The target is an aminoalkylphosphonate N-acetyltransferase from Bacteroidota. Its site combines an aromatic patch on neighbouring helices with a glycine-rich loop, both bordered by basic side chains.

Target sequence: MKNHKIRKANTSDVKDILRLLIELAVYEKEPNAVKVTEEELIRDGFGLNPRFECLLAEFNSEIVGLAFYTERYSTWVGDTLHLEDLIVTEKMRGKGFGFNLYREFLIEANRRGVKRVEWSVLDWNKSAINFYKKTGAIIDDLEQWKIVRMNKEIIEKFLSN

The starting design is a 70-residue helical minibinder: QNFWDAIAEFFEQFDEDTSATFEEFKEFSEKLNEKFGDDEGFALVKDYLENEEDLKEFFEFLTDDGFIKV

Co-folded model of the target and the binder:
């Protein structure tokens, strides 16, 4: 019997999805960053017009990791997938689940025929950056481009009288 | 069977309480060129096998369940 499995998430997985997203936020030293709720995940990911998709890694029926991705339209190439999060729970790290999630994400992207996939990688993660370069990905140097974010509160303040 | 299937199978042999060591991966890697020399996936990464430092980097990536962030 195979102990390892990658599969698509369904509504019964939402508690585990949220647990892993919170674990990632804690790891990144942002323990309060996850504002989405279980109800919002159900509504937004598993309705008629899903806003995201999620692959899950299972080990002995326990959810141990995820790859969370969204569709994104590029005005240059058309349909793409954006890999938002990839995480394996700490106790199951070092066993290849992260690479298996990554590979299954690429398999899904290829099956769908998207024109590109994209994600961010932390600048200190030299082994990942080198692997992506060696396998043909482009590491886009964004020194000329800055990411600008304006949260809801600031939008409201800006627009107020 | 392609190269990436073989990588996946190597890691699947370990259970909840065990993990691959670099030495186990190194032994596994020594046969890769003979078995997968014509595989296009292997061709992309075979430079990792040129020395131990590069092989450790490859192992680190394959076992680094590091986070992807937007």
């Amino acid at each position: 019997m195979k102990n390892h499995k990658i599969r698509k998430a369904n509504t019964s997985d939402v508690k585990d999805i949220l647990r892993l997203l919170i674990e990632l936020a804690v790891y990144e030293k942002e323990p309060n960053a996850v504002k989405v709720t279980e109800e919002e995940l159900i509504r937004d990911g598993f309705g008629l017009n899903p806003r995201f998709e999620c692959l899950l890694a299972e080990f002995n029926s326990e959810i141990v990791g995820l790859a969370f991705y969204t569709e994104r339209y590029s005005t240059w190439v058309g349909d793409t997938l954006h890999l938002e999060d990839l995480i394996v729970t700490e106790k199951m790290r070092g066993k290849g689940f992260g690479f298996n999630l990554y590979r299954e994400f690429l398999i899904e992207a290829n099956r769908r025929g998207v024109k590109r996939v994209e994600w961010s990688v932390l600048d200190w993660n030299k082994s990942a950056i080198n692997f992506y370069k060696k396998t043909g990905a482009i590491i886009d140097d964004l020194e000329q481009w800055k990411i600008v974010r304006m949260n809801k509160e600031i939008i409201e303040k800006f627009l107020s009288n | 069977q392609n190269f990436w299937d073989a990588i996946a199978e190597f890691f699947e042999q370990f259970d909840e309480d065990t993990s691959a060591t670099f030495e186990e991966f190194k032994e596994f890697s020594e046969k890769l060129n003979e078995k997968f020399g014509d595989d296009e996936g292997f061709a992309l990464v075979k430079d990792y096998l040129e020395n131990e430092e590069d092989l450790k980097e490859f192992f680190e990536f394959l076992t680094d369940d590091g986070f992807i962030k937007v």

Every structure and outcome here is computed, with nothing measured in a laboratory. At the outset, binder Trp4 in helix 1 and Phe61 in helix 4 both rest against target Phe99 and Phe131. Binder Asp5 pairs with target Arg103, and a binder loop running from Asp15 to Ser19 hydrogen-bonds to target Lys95. All substitutions are in the binder.

The Ser19→Asn/Phe67→Ala/Ile68→Tyr mutant shows improved predicted binding over the starting design. Asn19 keeps serine's hydrogen bond to target Lys95, and its longer side chain also reaches Gly94 and bonds to the Arg93 backbone. In the binder's tail, two marginal residues give way to Ala67, against target Tyr27, and Tyr68, paired backbone to backbone with target Leu86. The added hydrogen bonds may explain the gain, though no substitution is isolated. This mutant becomes the current lead.

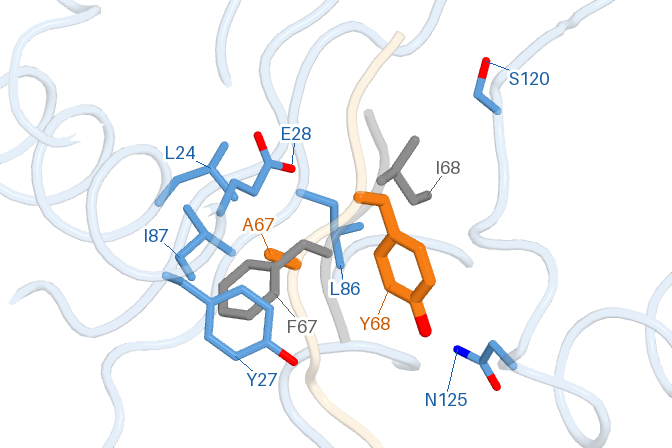
Ile68→Tyr and Phe67→Ala near target Tyr27 and Leu86, with old side chains gray, new ones orange and target residues blue. These views use one predicted model apiece and draw its polar contacts as dashes; the text counts only contacts that most of the models share.

For Phe11→Met/Asn19→Gly/Leu62→Met, the interface is predicted to bind far worse. In the current lead, Phe11 and Asn19 hold target Lys95 while Leu62 touches target Phe99. Glycine cannot supply asparagine's side-chain hydrogen bonds and may loosen the loop, but the mutant cannot be placed reliably, so its contacts are unknown.

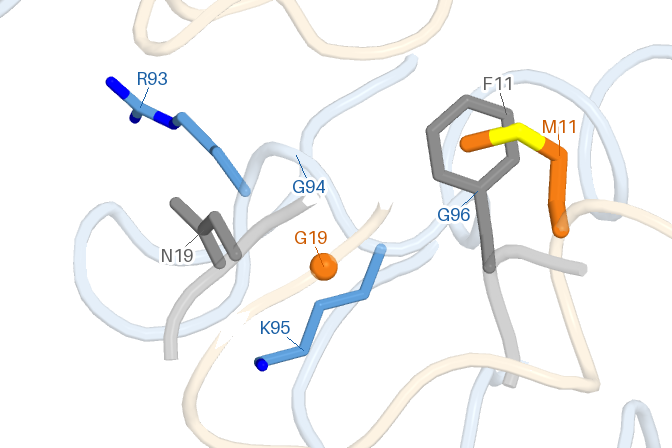
Phe11→Met and Asn19→Gly beside the target loop from Arg93 to Gly96.

Asn19→Leu/Glu57→Asp/Phe61→Leu brings a large predicted impairment, and no dependable binding geometry emerges. The substitutions remove the amide that bonds to the target loop, shorten the acid that reaches target Asn130, and take away the ring seated among target Phe99, Phe131 and Tyr132. Any of these could be responsible.

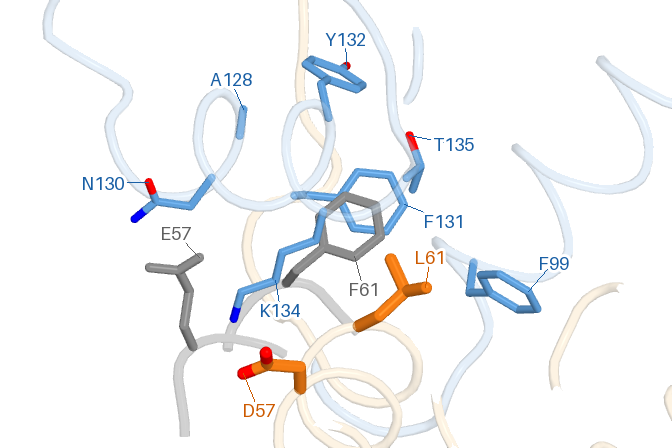
Phe61→Leu and Glu57→Asp with target Phe99, Asn130, Phe131 and Tyr132.

Phe11→Tyr/Leu62→Met/Ala67→Ser leaves the modelled hold on the target much looser than the current lead's. Tyr11 and Met62 retain their respective target partners, Lys95 and Phe99, while Ser67 trades contact with target Tyr27 for a backbone bond to Leu86. Binder Glu16 loses its salt bridge to target Lys91, but other contacts form, and the size of the drop is unexplained.

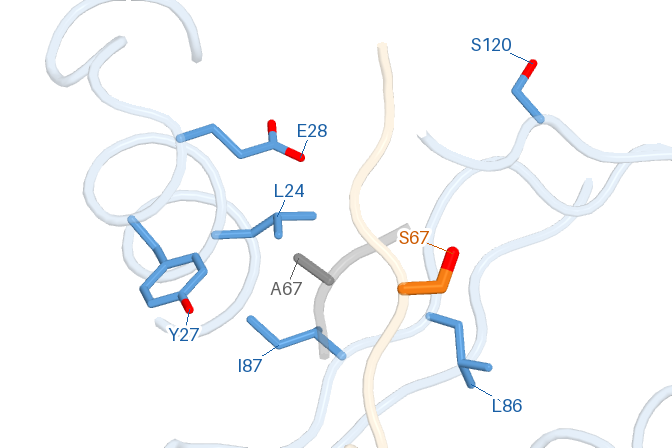
Ala67→Ser near target Tyr27, Leu86 and Ile87.

With Phe58→Leu/Ala67→Phe/Tyr68→Ile, the binder is expected to engage the target less readily. The tail reverts to its starting residues, which touch target Leu24, Tyr27, Leu83, Leu86 and Trp119 but lack the backbone bond to Leu86. Leu58 still meets target Phe131, without an aromatic ring. Losing either the bond or the ring could outweigh the extra nonpolar contact.

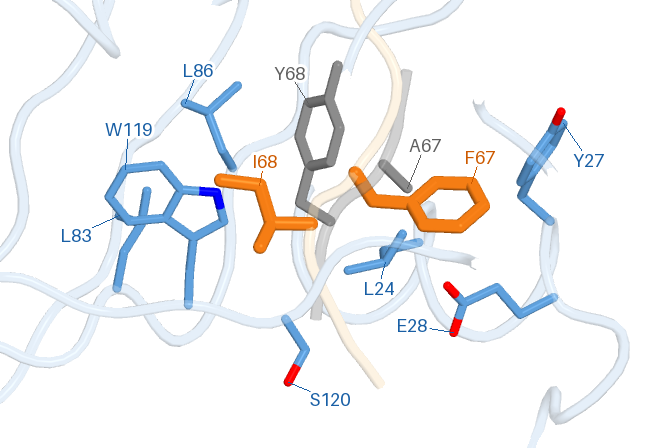
Tyr68→Ile and Ala67→Phe among target Leu24, Tyr27, Leu86 and Trp119.

For Phe61→Tyr/Asp64→Lys/Tyr68→Phe, predicted affinity falls sharply relative to the current lead, with no trustworthy arrangement of the complex. Tyr61 adds a hydroxyl where phenylalanine fits among the target's aromatic rings, and Lys64 reverses the charge of a residue that hydrogen-bonded to target Asn125. Both are plausible costs, inseparable here from the hydroxyl removed at binder position 68.

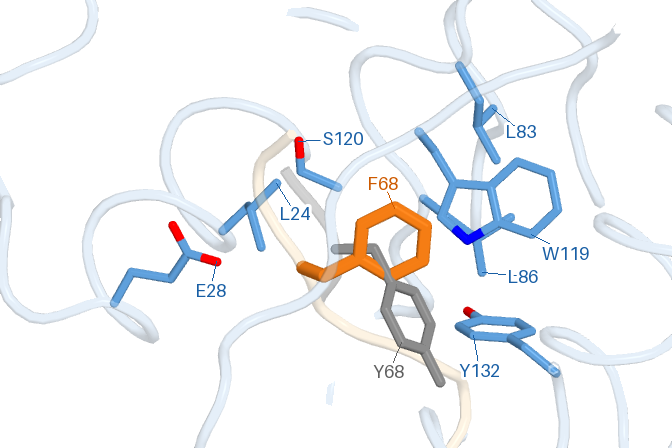
Tyr68→Phe with target Leu83, Leu86, Trp119 and Tyr132.

In predicted binding, the Glu12→Asp/Gly66→Glu/Val70→Leu mutant is impaired. Asp12 exchanges packing against target His4 for a hydrogen bond, and Glu66 bonds to target Tyr27 where glycine had no stable partner. Leu70 only grazes target Glu84, on which valine rested. The new polar bonds apparently fail to offset the lost packing or tail flexibility.

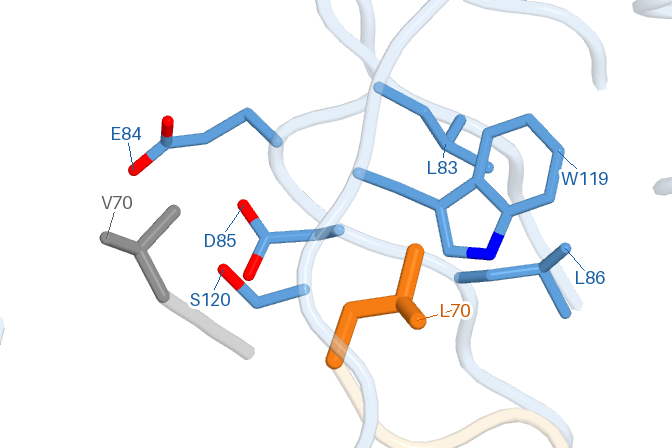
Val70→Leu near target Glu84 and Ser120, with the old binder laid onto the new pose.

The Trp4→Asp/Tyr48→Trp/Glu57→Ile interface is computed to bind much worse, and the binder shifts position. Asp4 forms a salt bridge with target Arg103, but abandons tryptophan's contacts with Phe99 and Phe131 and approaches the like-charged Glu104. Trp48 stays on target Phe131, while Ile57 cannot keep the hydrogen bond to target Asn130. Removing a large ring from the aromatic patch is a likely contributor.

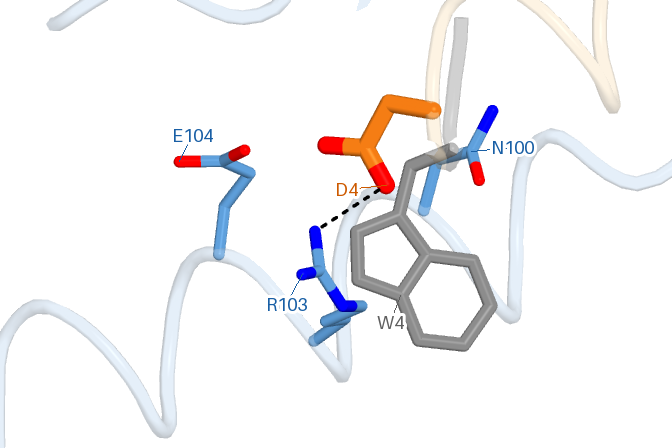
Trp4→Asp beside target Asn100, Arg103 and Glu104, with the old binder overlaid on the new pose.

Asp65→Ala is, by prediction, a probable wash. Aspartate touched target Arg93 and hydrogen-bonded to the Gly94 backbone, whereas alanine lies against target Gly98. New backbone bonds, from binder Thr63 to target Gly94 and binder Gly66 to target Val88, may compensate for the missing carboxylate. The substitution is not adopted from this mutant.

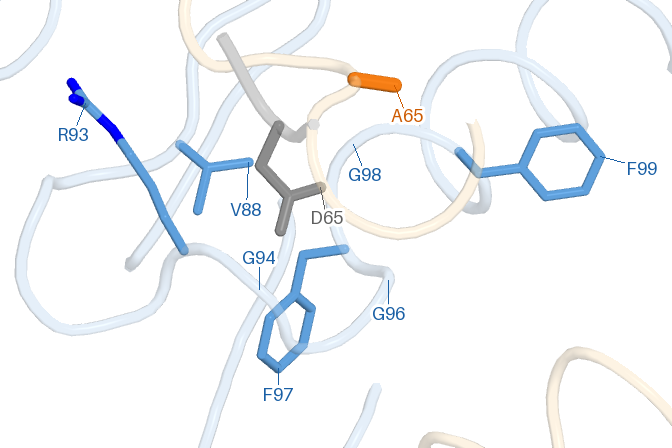
Asp65→Ala with target Val88, Arg93, Gly94 and Gly98.

Ala8→Asp/Gly66→Phe/Ala67→Pro loosens the predicted grip compared with the current lead. Asp8 hydrogen-bonds to target Asn100, which alanine scarcely reached. Phe66 gains target Leu86 and Gly98, and Pro67 keeps target Tyr27 while adding Arg93. These gains do not explain the decline; a stiffer tail or a charge beside the aromatic patch might.

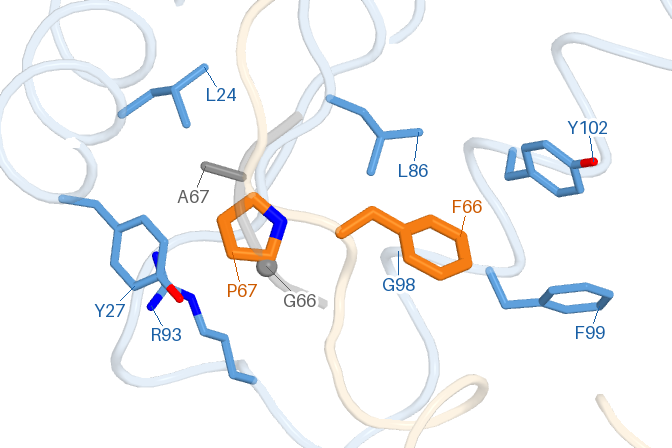
Ala67→Pro and Gly66→Phe near target Tyr27, Leu86, Arg93 and Gly98.

Carrying Leu62→Trp/Ala67→Tyr/Tyr68→Phe, the binder is predicted to bind far less readily. Trp62 spreads beyond target Phe99 to Leu86, Gly98, Tyr102 and Phe131. Tyr67 adds a hydrogen bond to target Glu23, and Phe68 keeps the backbone pairing. However, binder Trp4 loses target Arg103 and binder Glu12 loses target His4, suggesting that the added bulk disturbs the seating of helix 1.

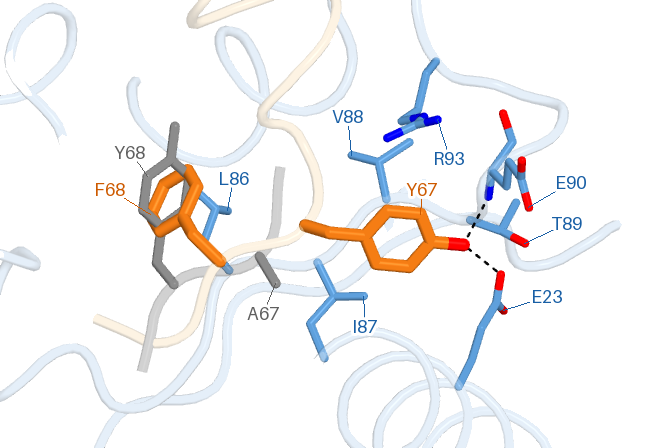
Tyr68→Phe and Ala67→Tyr with target Glu23, Leu86, Val88 and Arg93.

For Asn19→Met, computed affinity falls below that of the current lead. Methionine still touches target Gly94 but forfeits the hydrogen bonds to Lys95 and the Arg93 backbone. Because the substitution stands alone, it points to a need for a polar side chain here, consistent with the poor showing of the mutants containing Gly19 or Leu19.

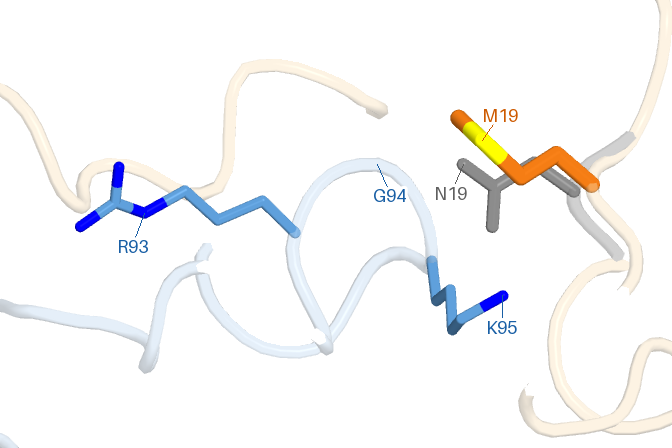
Asn19→Met beside target Arg93, Gly94 and Lys95.

Modelled binding of the Leu44→Arg/Glu57→Tyr/Glu60→Gly mutant is severely impaired, and its placement is too uncertain to show contacts. Leu44 lay against target Phe131, Lys134 and Thr135, Glu57 bonded to target Asn130, and Glu60 brushed target Ser127. Adding arginine and removing two acids may disfavor this lysine-bearing surface, while glycine could destabilize binder helix 4.

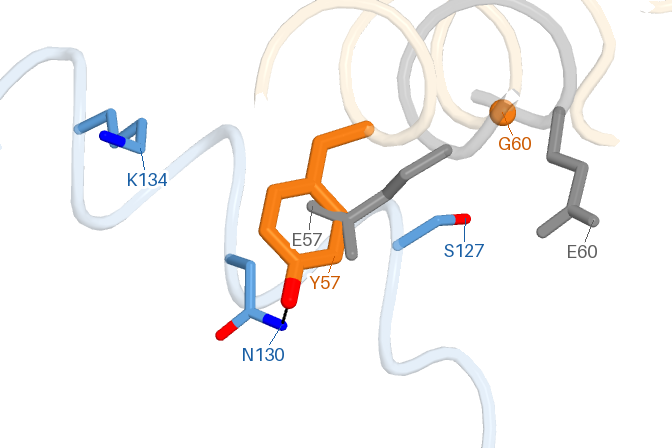
Glu57→Tyr and Glu60→Gly facing target Ser127, Asn130 and Lys134.

With Ala8→Leu, the interface is predicted to bind better. Alanine only skimmed target Asn100, whereas leucine reaches from helix 1 to pack against both Asn100 and Phe99, probably filling space at the edge of the aromatic patch. Binder Glu60 also settles on target Ser127, and binder Thr63 regains its backbone bond to target Gly94. This mutant becomes the current lead.

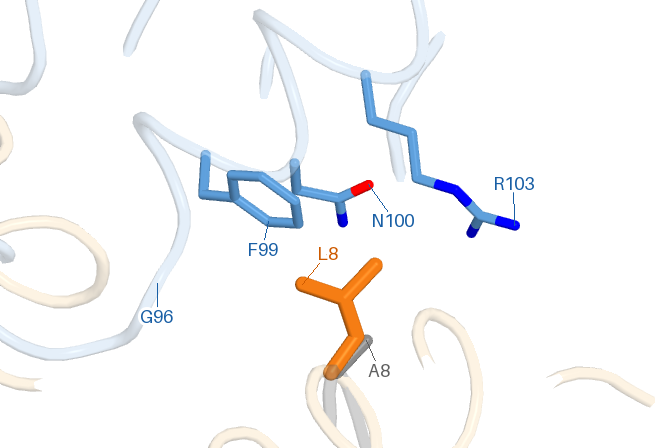
Ala8→Leu with target Gly96, Phe99, Asn100 and Arg103.

Asp54→Glu/Thr63→Gly/Asp65→Ala gives a probable improvement in computed binding. Glu54 reaches a salt bridge with target Lys134, where the shorter aspartate had no lasting contact. Gly63 preserves the backbone bond to target Gly94, and Ala65 exchanges aspartate's hydrogen bonds for packing on target Gly98 and Phe99. Since Asp65→Ala alone was neutral in the earlier lead, the salt bridge is an attractive explanation, though it is not isolated. All three substitutions enter the current lead.

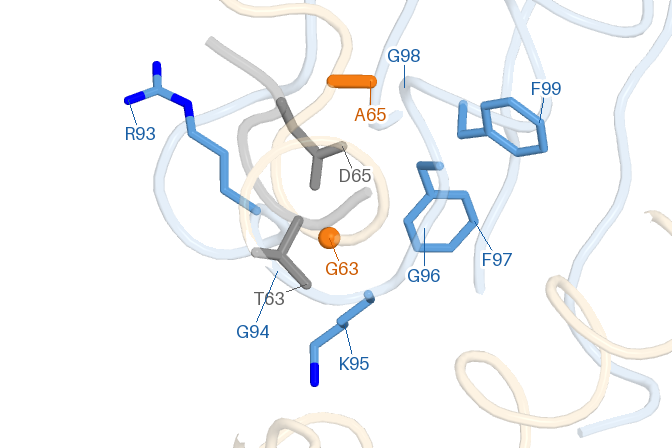
Asp65→Ala and Thr63→Gly along the target segment from Arg93 to Phe99.

Glu12→Asp/Thr18→Glu/Phe58→Leu leaves the expected hold looser than that of the current lead. Asp12 moves from target His4 to a backbone hydrogen bond with Lys2, while Glu18 and Leu58 keep target Lys95 and Phe131, respectively. Binder Glu57 and Glu60 lose packing on target Asn130 and Ser127. Asp12 and Leu58 each appeared in an earlier impaired mutant, making both suspects.

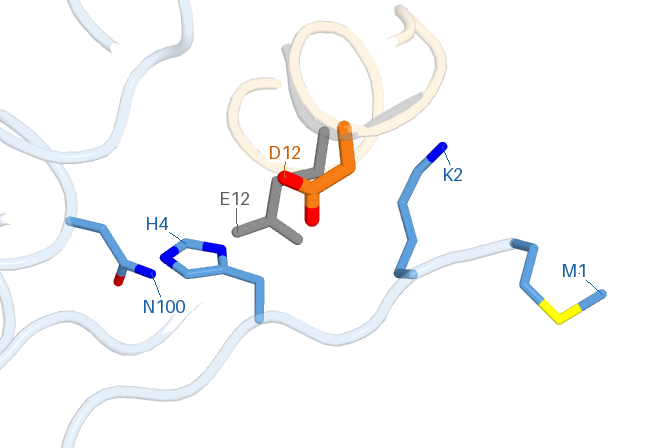
Glu12→Asp near target Met1, Lys2 and His4.

With Glu16→Asp/Tyr48→Gln/Glu60→Leu, the binder is modelled as engaging the target much less readily. Asp16 preserves glutamate's contacts with target Phe59 and Lys95. Gln48, however, loses tyrosine's packing on target Phe131 and its hydrogen bond to that residue's backbone, and Leu60 hardly reaches target Ser127. The damage therefore seems to lie along this target helix.

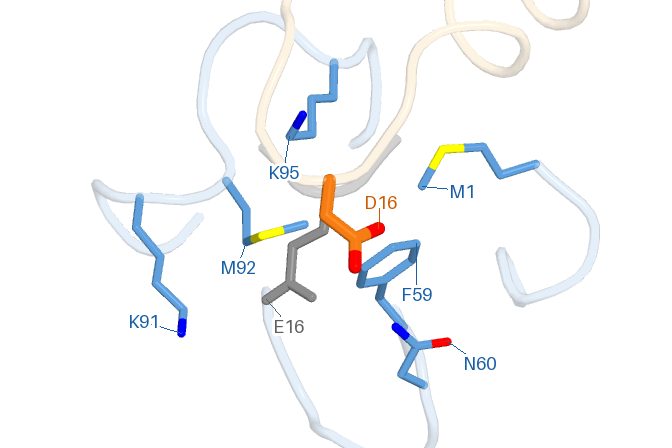
Glu16→Asp with target Phe59, Lys91, Met92 and Lys95.

For Leu44→Lys/Glu60→Asp/Gly66→Phe, predicted affinity drops steeply from the current lead. Lys44 gives up target Thr135 and brings positive charge near target Lys134, while the shorter Asp60 loses target Ser127. Phe66 lodges against target Leu86, Gly98, Tyr102 and Tyr132, where glycine made only glancing contact, but may displace binder Ala65, which leaves target Gly98.

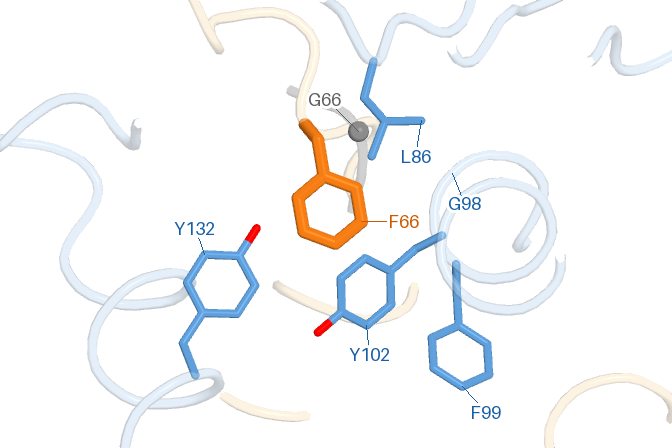
Gly66→Phe among target Leu86, Gly98, Tyr102 and Tyr132.

In computed binding, the Leu8→Lys/Phe58→Trp/Ala65→Phe mutant is greatly impaired. Lys8 retains target Asn100 but loses Phe99, in keeping with a nonpolar preference at this position. Trp58 remains on target Phe131, and Phe65 extends to target Tyr102 and Tyr132. Binder Tyr48 meanwhile loses its hold on target Phe131, perhaps crowded out by the larger rings.

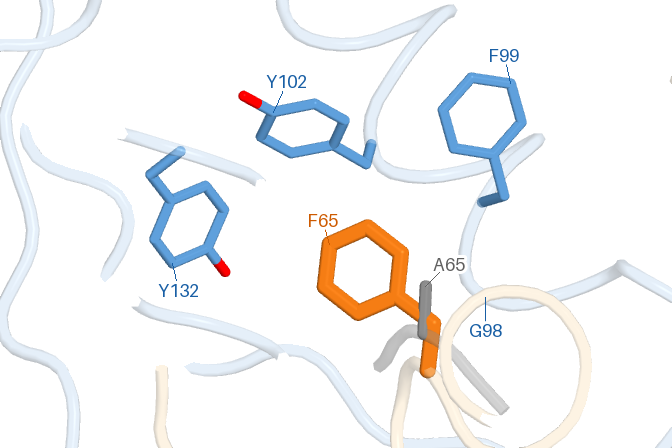
Ala65→Phe with target Gly98, Phe99, Tyr102 and Tyr132.

The best design overall carries Ala8→Leu/Ser19→Asn/Asp54→Glu/Thr63→Gly/Asp65→Ala/Phe67→Ala/Ile68→Tyr. It is predicted to bind far better than the starting design, through a confidently modelled interface.

Final sequence: QNFWDAILEFFEQFDEDTNATFEEFKEFSEKLNEKFGDDEGFALVKDYLENEEELKEFFEFLGDAGAYKV

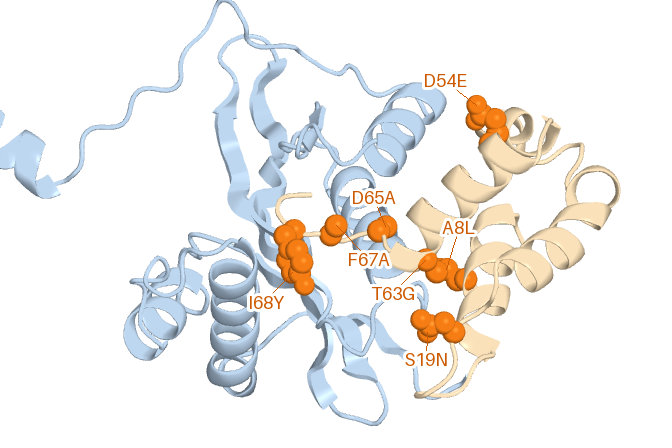
The whole final complex, with the target pale blue, the binder pale orange and side chains that differ from the start as orange spheres.

The predictions favor a binder that covers target Phe99 and Phe131 with aromatic and aliphatic side chains: Trp4, Tyr48, Phe58 and Phe61, supported by Leu8 and Leu62. Of these, only Leu8 is backed by a single substitution. The target loop from Arg93 to Lys95 calls for hydrogen bonds, supplied by the binder's Asn19 side chain and by backbone contacts at positions 15, 16, 18 and 63. At the rim, acidic binder residues with sufficient reach suit the target, with Asp5, Glu54 and Glu57 meeting target Arg103, Lys134 and Asn130, respectively. Small residues at binder positions 63 and 65 to 67 appear to let the tail lie close to the surface.

The predictions disfavor a nonpolar side chain at binder position 19. Less directly, through combined substitutions, they also argue against charges at positions 4, 8 and 44, replacing the rings at 48, 58 and 61, and bulky aromatics at 62 or 65 to 67, where added contacts repeatedly accompany weaker predicted binding.